Mutations in an antibody Fv modelled against ferrous iron transport protein A

The binder, an antibody Fv, covered a patch of β-strands and neighbouring loops on bacterial ferrous iron transport protein A. This surface mixed exposed hydrophobic side chains with an arginine, a glutamate and an asparagine.

Target sequence: MPETKILKLSEMKTNEKARIKSYSAKGLLKQKLYNMGFIPGSEILMVRTAPLMDPIEVMVQNYFVTIRRTEAKIIEVELI

Starting Fv: VH: QVQLQESGPGLVKPSETLSLTCTVSGFSISNSEWHWVRQAPGKGLEWLGVISGSGDSYYNTPFTSRLTISVDTSKNQFSLKLSSVTAADTAVYYCARFKYGYFDHWGQGTLVTVSS VL: EIVLTQSPDFQSVTPKEKVTITCRASQSVGIMLHWYQQKPDQSPKLLIKHASMLVSGIPSRFSGSGSGTDFTLTINSLEAEDAATYYCQQSSDSSITFGQGTKLEIK

Structure prediction before any mutation:
């Protein structure tokens, strides 16, 4: 099978599942997102990206979380 | 804790504009998405559209030419205007809060009758 | 637009029996399918979110299952207070849609 493309969490569509791989930025935002459960190896489900574009809503570690697309763009994921 | 209450005229003449307001208490309107859903007598639920606290909106396709949803954050209210009404627009109108894909809080509903 | 079709439209049921209601989506909605109960002259009440997650405060006799296109709401031991109309709702698409409803009445 071809390798799955790495994409930003902000680019996921509703119903897509992915695994967190890495962060493209460091600092306080990364720490905030880590504390919310966005940890490398964790699975996420994109719960809602529509009808409004922002914020987005995901399920991570069995919790529903709301984040802004600008926050999500520092999280790199691989679709499952 | 979060409460929604619809208000507005219960009778509207054909071809006129139906106008309703939803007053939100117990929660800031700026922090969620706010929807209108209606139910014709004896019929099912029909989604009309959504507005955010920032004023971004999206309307169900059949209503895009007649529906306007607006928000007034200073009053913690959002509203609906439906122009050019007919008897087919007679329904109970609900306002509701939407989060994570589902409606977790509903107003009690208000019946609007379109009749001469 | 995603069309949700419920079955049956109407069912007359005896207390303490098991009741199943189905919802079929015209295309896959993953687990973005939710169930509501509506009693006469009341607002809808959320029962099940994301196909199978029971909402806090809802009796455990209610359960949901399914993914993709085929979903089921189950009431394991029907009580008289469960007489109501039940709706499924999807959130997978830009347009939110509801099933046509399933009315349960007590025999």
């Amino acid at each position: 099978m071809p390798e799955t493309k790495i994409l930003k969490l902000s680019e996921m569509k509703t119903n897509e599942k992915a695994r967190i791989k890495s962060y493209s930025a460091k600092g306080l935002l990364k720490q905030k997102l880590y504390n919310m459960g966005f940890i490398p190896g964790s699975e996420i489900l994109m719960v809602r990206t529509a009808p409004l574009m922002d914020p987005i809503e995901v399920m991570v570690q069995n919790y529903f979380v709301t984040i802004r697309r600008t926050e999500a763009k520092i999280i790199e994921v691989e679709l499952i | 804790q979060v409460q929604l209450q619809e208000s507005g005229p219960g009778l509207v003449k054909p071809s006129e504009t139906l106008s309703l307001t939803c007053t939100v208490s117990g929660f800031s309107i700026s922090n969620s998405e706010w929807h209108w859903v209606r139910q014709a007598p004896g019929k099912g639920l029909e989604w009309l559209g959504v507005i955010s606290g920032s004023g971004d909106s999206y309307y169900n396709t059949p209503f895009t030419s007649r529906l306007t949803i607006s928000v007034d954050t200073s009053k913690n209210q959002f509203s609906l205007k439906l122009s050019s009404v007919t008897a087919a627009d007679t329904a109970v109108y609900y306002c509701a809060r939407f989060k994570y894909g589902y409606f977790d809080h509903w107003g009690q509903g208000t019946l609007v009758t379109v009749s001469s | 637009e995603i069309v949700l079709t419920q079955s049956p439209d109407f069912q007359s049921v005896t207390p303490k029996e098991k009741v199943t209601i189905t919802c079929r989506a015209s295309q896959s909605v993953g687990i973005m399918l939710h169930w509501y109960q509506q009693k006469p002259d009341q607002s809808p009440k959320l029962l099940i979110k994301h196909a199978s997650m029971l909402v806090s405060g809802i009796p455990s006799r209610f359960s949901g299952s399914g993914s993709g296109t085929d979903f089921t709401l189950t009431i394991n031991s029907l009580e008289a207070e469960d007489a109501a109309t039940y709706y499924c709702q999807q959130s997978s698409d830009s347009s939110i849609t509801f099933g046509q409803g399933t009315k349960l009445e007590i025999k």

Numbering ran sequentially along each chain, and binder residues are marked as heavy-chain or light-chain. All structures and binding outcomes came from computational prediction, and none was measured.

At the start, heavy-chain Glu33 formed a salt bridge with target Arg48, and heavy-chain Phe98 lay against the same arginine. The second heavy-chain CDR met target Pro51 and Leu52, while heavy-chain Tyr100 reached target Glu57 and Phe64. The light chain covered target Thr14, Asn15, Leu45, Val47 and Phe64. Each design was made from the best one so far, called the parent.

1. With heavy-chain Tyr58Gly, the predicted interface was worse than the parent's. The tyrosine ring had rested on target Pro51, whereas glycine only grazed target Leu52. Aromatic rings stack well against proline, so losing that surface probably explained the drop, though a more flexible backbone may have contributed. Tyrosine was kept.

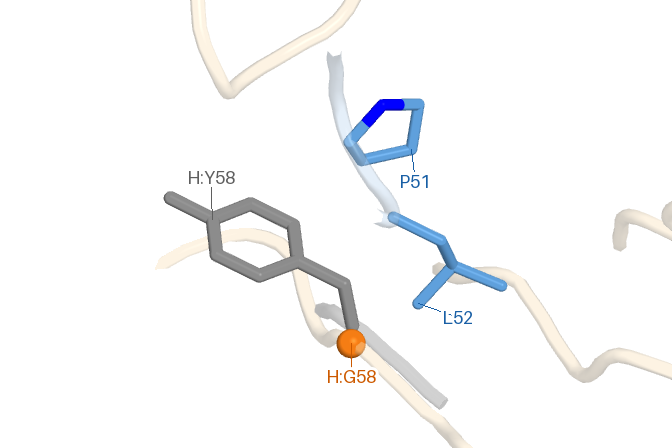
Heavy-chain Tyr58Gly near target Pro51 and Leu52, with the old side chain in gray, the new residue in orange and target residues in blue. Here and below, any dashes link polar atoms that lie close in one sampled model; some don't hold up in repeat predictions, and the text doesn't count them.

2. For light-chain Met32Leu, predicted affinity was about flat. Methionine had reached from CDR-L1 to target Thr14, Asn15, Leu45 and Val47, and the shorter, branched leucine kept only Asn15 and Val47. Elsewhere, target Leu52 exchanged heavy-chain Glu33 and Val50 for heavy-chain Asp56, and that glutamate met target Met53. Methionine's full reach was apparently dispensable, but the parent was retained.

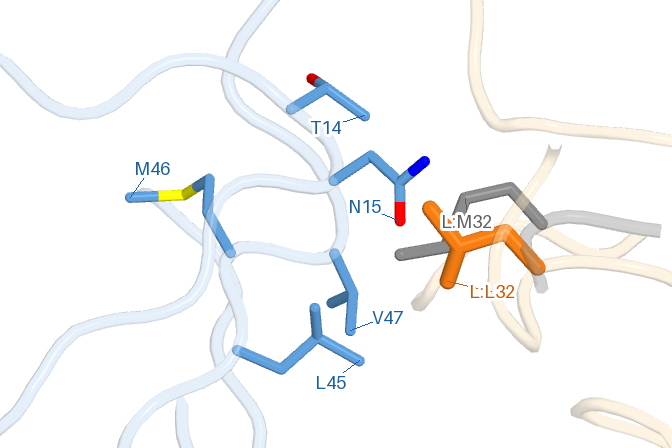
Light-chain Met32Leu beside target Thr14, Asn15, Leu45 and Val47.

3. Heavy-chain Tyr100Phe left predicted affinity roughly as it was. This CDR-H3 residue kept its backbone hydrogen bond to target Glu57 and its packing against target Glu57 and Phe64. Without the hydroxyl, it also met target Val65 and Thr66, while heavy-chain Val50 lost target Leu52. The hydroxyl seemed unnecessary, yet the wider contact brought no evident benefit, and the mutation was not adopted here.

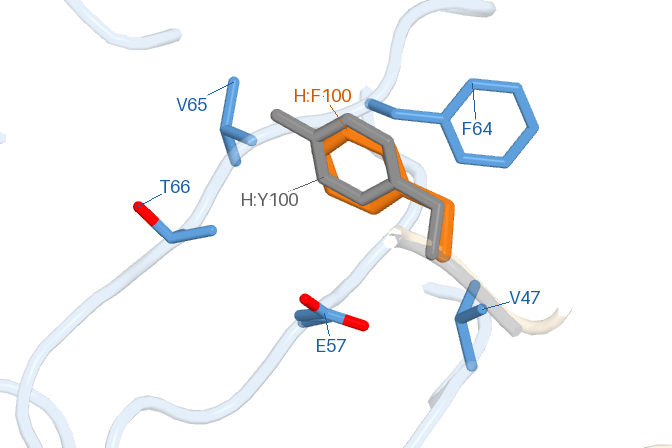
Heavy-chain Tyr100Phe among target Glu57, Phe64, Val65 and Thr66.

4. Against the target, the light-chain His50Trp design was predicted to perform far worse than the parent. The CDR-L2 histidine had sat against target Val47 and Phe64, and with tryptophan the Fv could not be placed reliably. Although those neighbours were hydrophobic, the larger indole may not have fitted between them. Histidine stayed.

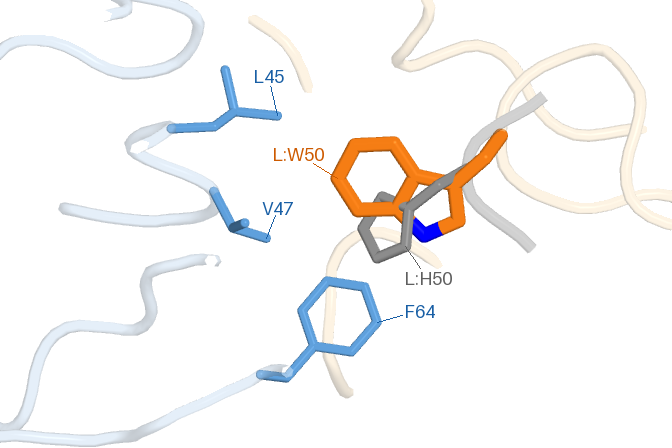
Light-chain His50Trp with target Leu45, Val47 and Phe64.

5. For light-chain Met32Phe, the computed call was much weaker binding than the parent's. Methionine's contacts with target Thr14, Asn15, Leu45 and Val47 gave way to an uncertain complex. Since leucine had been tolerated, the likely problem was the width and rigidity of the ring, which hydrophobicity alone could not offset. The starting Fv remained the parent.

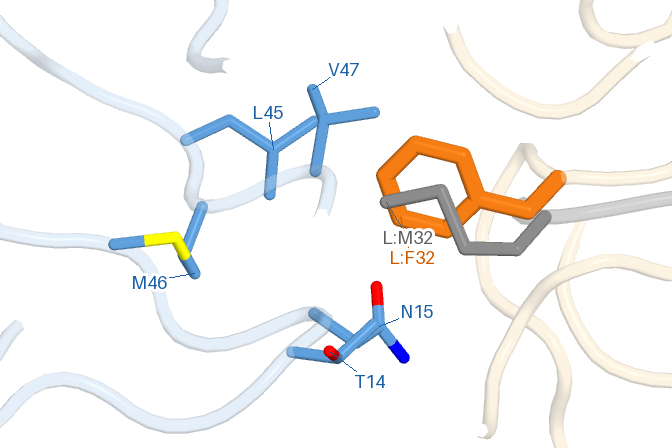
Light-chain Met32Phe beside target Thr14, Asn15, Leu45 and Val47.

6. Once heavy-chain Tyr100Phe was combined with light-chain Met32Leu and Ser92Ala, binding was expected to increase over the parent's. The phenylalanine again added target Val65 and Thr66, and the leucine now touched only target Asn15. In CDR-L3, alanine replaced serine's hydrogen bond to that asparagine with simple packing. Light-chain Asp93 gained a backbone hydrogen bond to target Arg48. Heavy-chain Glu33 moved from target Leu52 to Met53, and heavy-chain Val50 and Tyr58 lost target Leu52 and Pro51, respectively. Two of these mutations had been neutral alone, which pointed to either the alanine or the combination, but Ser92Ala was never tested by itself. All three were carried forward.

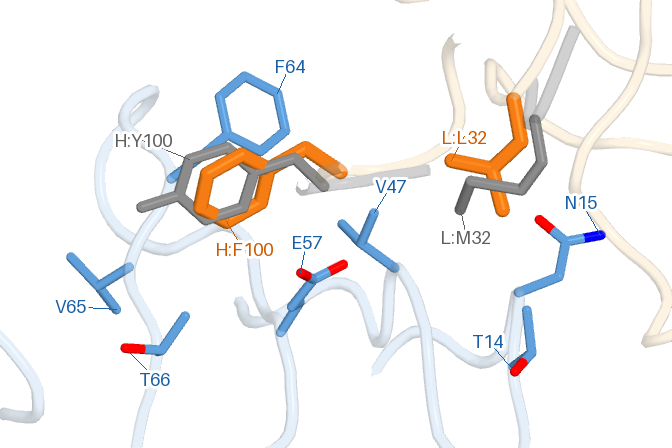
Heavy-chain Tyr100Phe and light-chain Met32Leu with target Asn15, Val47, Glu57 and Phe64.

7. With light-chain Ser94Arg, the modelled interface was better than the parent's. Serine had only brushed target Arg48, whereas the new CDR-L3 arginine made a backbone hydrogen bond to it and lay against target Ala50. Two arginines offer no charge attraction, so the benefit probably came from backbone positioning and packing by the long side chain. This design became the parent.

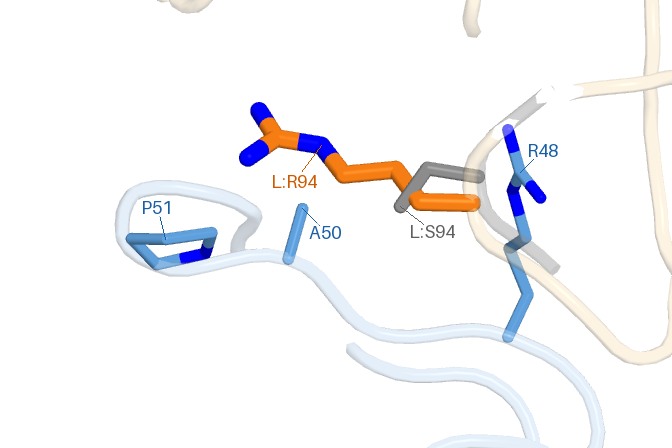
Light-chain Ser94Arg near target Arg48, Ala50 and Pro51.

8. For heavy-chain Phe100Tyr with light-chain Leu32Asp and Arg94Lys, predicted affinity was sharply down. In the parent, the phenylalanine had covered the patch around target Phe64, the leucine had met target Asn15, and the arginine had engaged target Arg48 and Ala50. No dependable structure emerged for comparison. Tyrosine had been acceptable earlier and lysine preserved the positive charge, so aspartate near the hydrophobic target Leu45 and Val47 was the main suspect, though its effect was not isolated. All three were dropped.

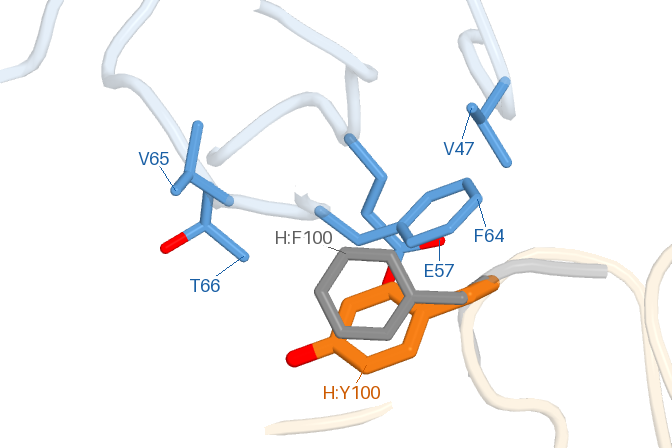
Heavy-chain Phe100Tyr, laid onto the parent's pose, with target Val47, Glu57, Phe64 and Thr66.

9. Heavy-chain Asp56Val greatly weakened predicted affinity. The CDR-H2 aspartate had touched target Leu52 and hydrogen-bonded to its backbone. Valine, whose side chain cannot make that bond, settled against target Pro51, as did heavy-chain Val50. Light-chain Arg94 also lost its backbone hydrogen bond to target Arg48, suggesting that the disturbance spread across both chains. Even a hydrophobic loop exposes polar backbone groups, which may be why aspartate suited it better. The parent was unchanged.

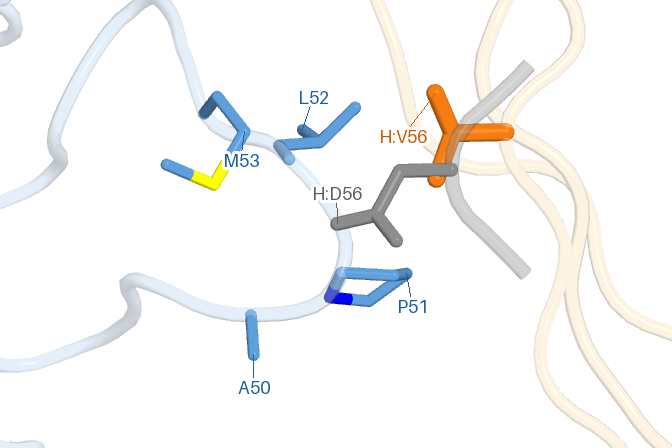
Heavy-chain Asp56Val beside target Ala50, Pro51, Leu52 and Met53.

10. The design carrying heavy-chain Lys99Arg and light-chain Ala92Asn and Arg94Ser performed far worse than the parent in the prediction. The CDR-H3 lysine had skimmed target Glu57, and arginine only skimmed target Glu57 and Thr66. Asparagine replaced alanine's packing with a hydrogen bond to target Asn15, while serine gave up the backbone bond to target Arg48 and most of the contact with target Ala50. Heavy-chain Phe100 and light-chain Leu32 gained target Val47, but light-chain Ile31 lost target Met59. Reversing design 7 plausibly accounted for part of the loss. None of the mutations was kept.

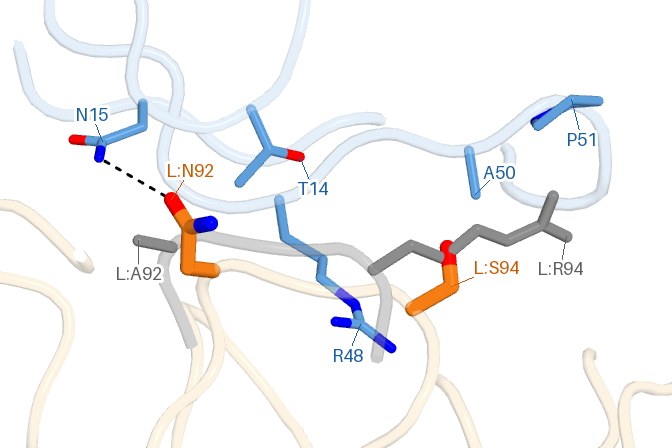
Light-chain Arg94Ser and Ala92Asn with target Asn15, Arg48 and Ala50.

11. For heavy-chain Phe98Leu, the computed call was improved binding relative to the parent. Both side chains rested against target Arg48, and the new contacts appeared elsewhere. Heavy-chain Lys99 formed a salt bridge with target Glu57, heavy-chain Phe100 reached target Val47, and light-chain Ser91 added a backbone hydrogen bond to target Arg48. The smaller leucine may have let CDR-H3 and CDR-L3 settle closer to the strands. It was carried forward in the new parent.

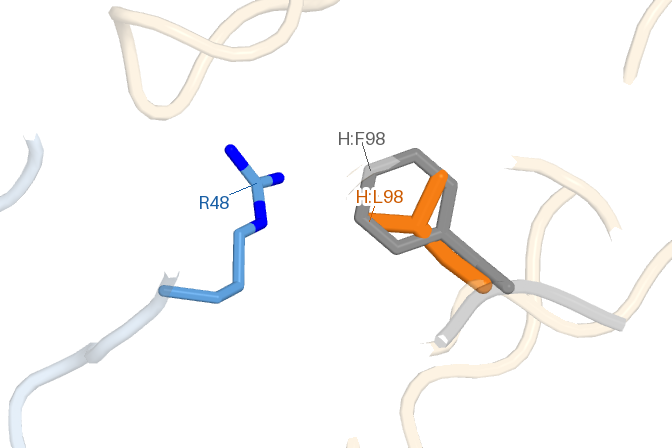
Heavy-chain Phe98Leu next to target Arg48.

12. Once heavy-chain Leu98His was introduced, binding was expected to decrease relative to the parent. Histidine still touched target Arg48, but the salt bridge, packing and backbone bond gained in design 11 all disappeared. Both rings tried here lacked those contacts, which suggested that leucine's aliphatic shape helped its neighbours fit. Leucine was retained.

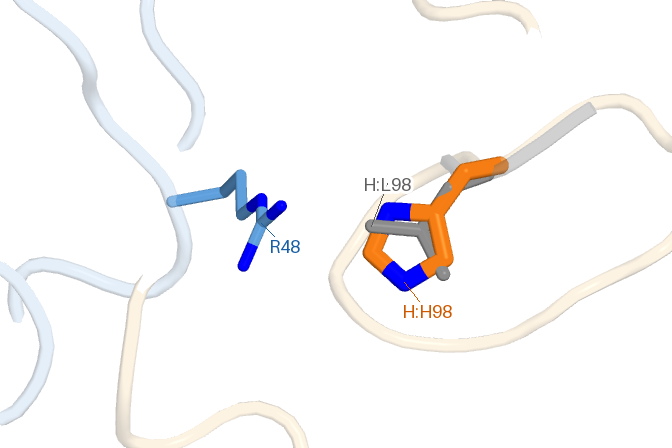
Heavy-chain Leu98His next to target Arg48.

13. With heavy-chain Asp56Ser and light-chain Ala92Asn and Arg94Ser, the predicted interface was worse than the parent's. Aspartate's packing against target Leu52 faded to glancing contacts with target Pro51 and Leu52, and asparagine again hydrogen-bonded to target Asn15. Light-chain Ser94 lost target Ala50 but this time kept the backbone bond to target Arg48, so that bond did not strictly require a binder arginine. Heavy-chain Phe100 also lost target Val47. Looser packing was a plausible cause, although no single mutation could be blamed. The parent stood.

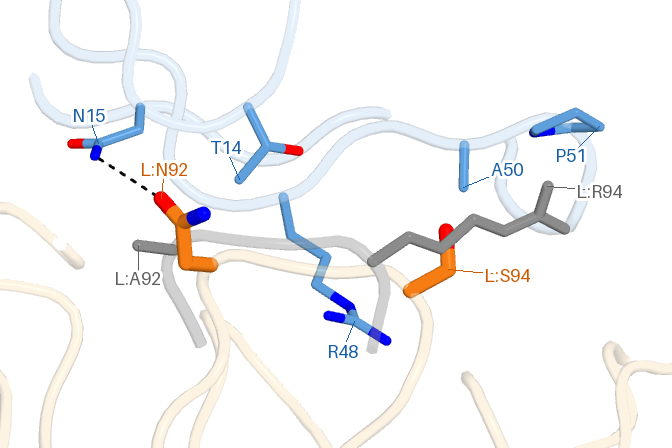
Light-chain Arg94Ser and Ala92Asn near target Asn15, Arg48, Ala50 and Pro51.

14. For heavy-chain His35Phe and Phe100Leu with light-chain Asp93Glu, predicted affinity fell steeply. The CDR-H1 histidine had been at the fringe of target Arg48, and the aspartate had made a backbone hydrogen bond to it. The phenylalanine had spanned target Val47, Glu57, Phe64, Val65 and Thr66. The new complex was too uncertain for its contacts to explain the result. Crowding near the arginine and loss of the broad aromatic contact were both possible, and the design was set aside.

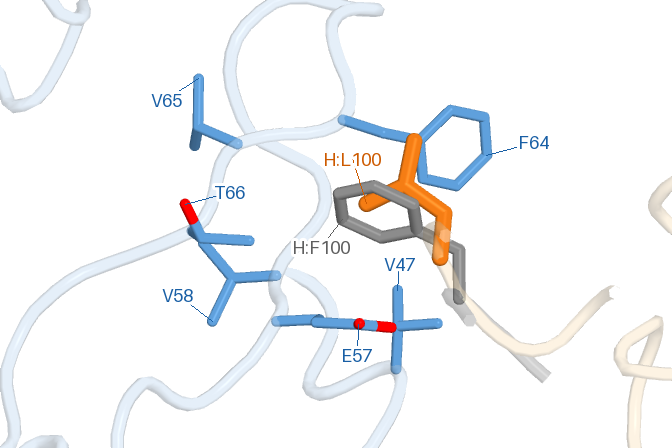
Heavy-chain Phe100Leu among target Val47, Glu57, Phe64, Val65 and Thr66.

15. Light-chain Ile31Phe weakened predicted affinity. The CDR-L1 isoleucine had nestled against target Leu45 and Met59, whereas phenylalanine found no consistent partner on the target. Heavy-chain Phe100 lost target Val47 as well. The ring probably could not occupy the space that suited a compact, branched side chain, and isoleucine was kept.

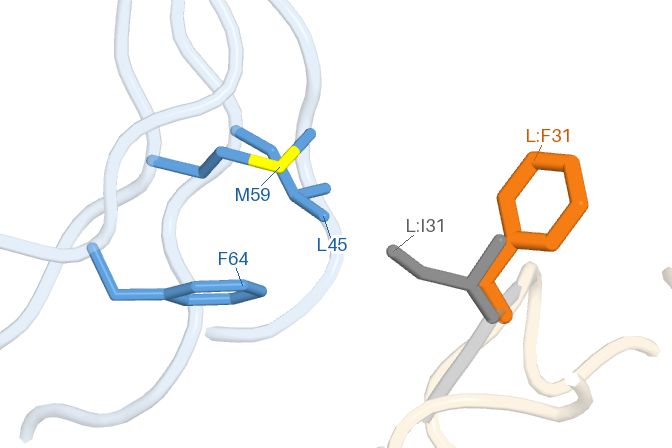
Light-chain Ile31Phe with target Leu45, Met59 and Phe64.

Design 11 was the best overall, with a confidently modelled interface and far better predicted binding than the starting Fv. It carried heavy-chain Phe98Leu and Tyr100Phe, and light-chain Met32Leu, Ser92Ala and Ser94Arg.

Final Fv: VH: QVQLQESGPGLVKPSETLSLTCTVSGFSISNSEWHWVRQAPGKGLEWLGVISGSGDSYYNTPFTSRLTISVDTSKNQFSLKLSSVTAADTAVYYCARLKFGYFDHWGQGTLVTVSS VL: EIVLTQSPDFQSVTPKEKVTITCRASQSVGILLHWYQQKPDQSPKLLIKHASMLVSGIPSRFSGSGSGTDFTLTINSLEAEDAATYYCQQSADRSITFGQGTKLEIK

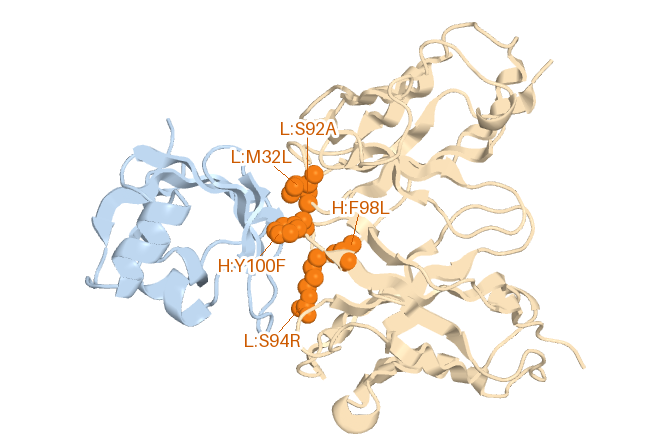
The final complex, with the target in pale blue, the binder in pale orange and side chains that differ from the start as orange spheres.

The predictions favored a binder that surrounded target Arg48, using a salt bridge from heavy-chain Glu33, aliphatic packing from heavy-chain Leu98 and backbone hydrogen bonds from light-chain Ser91, Asp93 and Arg94. The long side chain at light-chain 94 also suited target Ala50. On the neighbouring strands, they favored an aromatic residue at heavy-chain 100 over target Phe64, with heavy-chain Lys99 paired to target Glu57. Around this core, the preferred design placed heavy-chain Asp56 beside target Leu52, light-chain Ile31 on target Leu45 and Met59, light-chain His50 on target Phe64, and the modest nonpolar side chains of light-chain Leu32 and Ala92 against target Asn15.

The predictions disfavored phenylalanine at light-chain 31 or 32, tryptophan at light-chain 50, either ring tried at heavy-chain 98, valine at heavy-chain 56 and, in the starting Fv, glycine at heavy-chain 58. Aspartate at light-chain 32, asparagine at light-chain 92 and leucine at heavy-chain 100 appeared only in unsuccessful combinations, so the case against each was weaker. On this surface, predicted binding was better served by side chains that fitted closely and preserved backbone hydrogen bonds than by added hydrophobic bulk.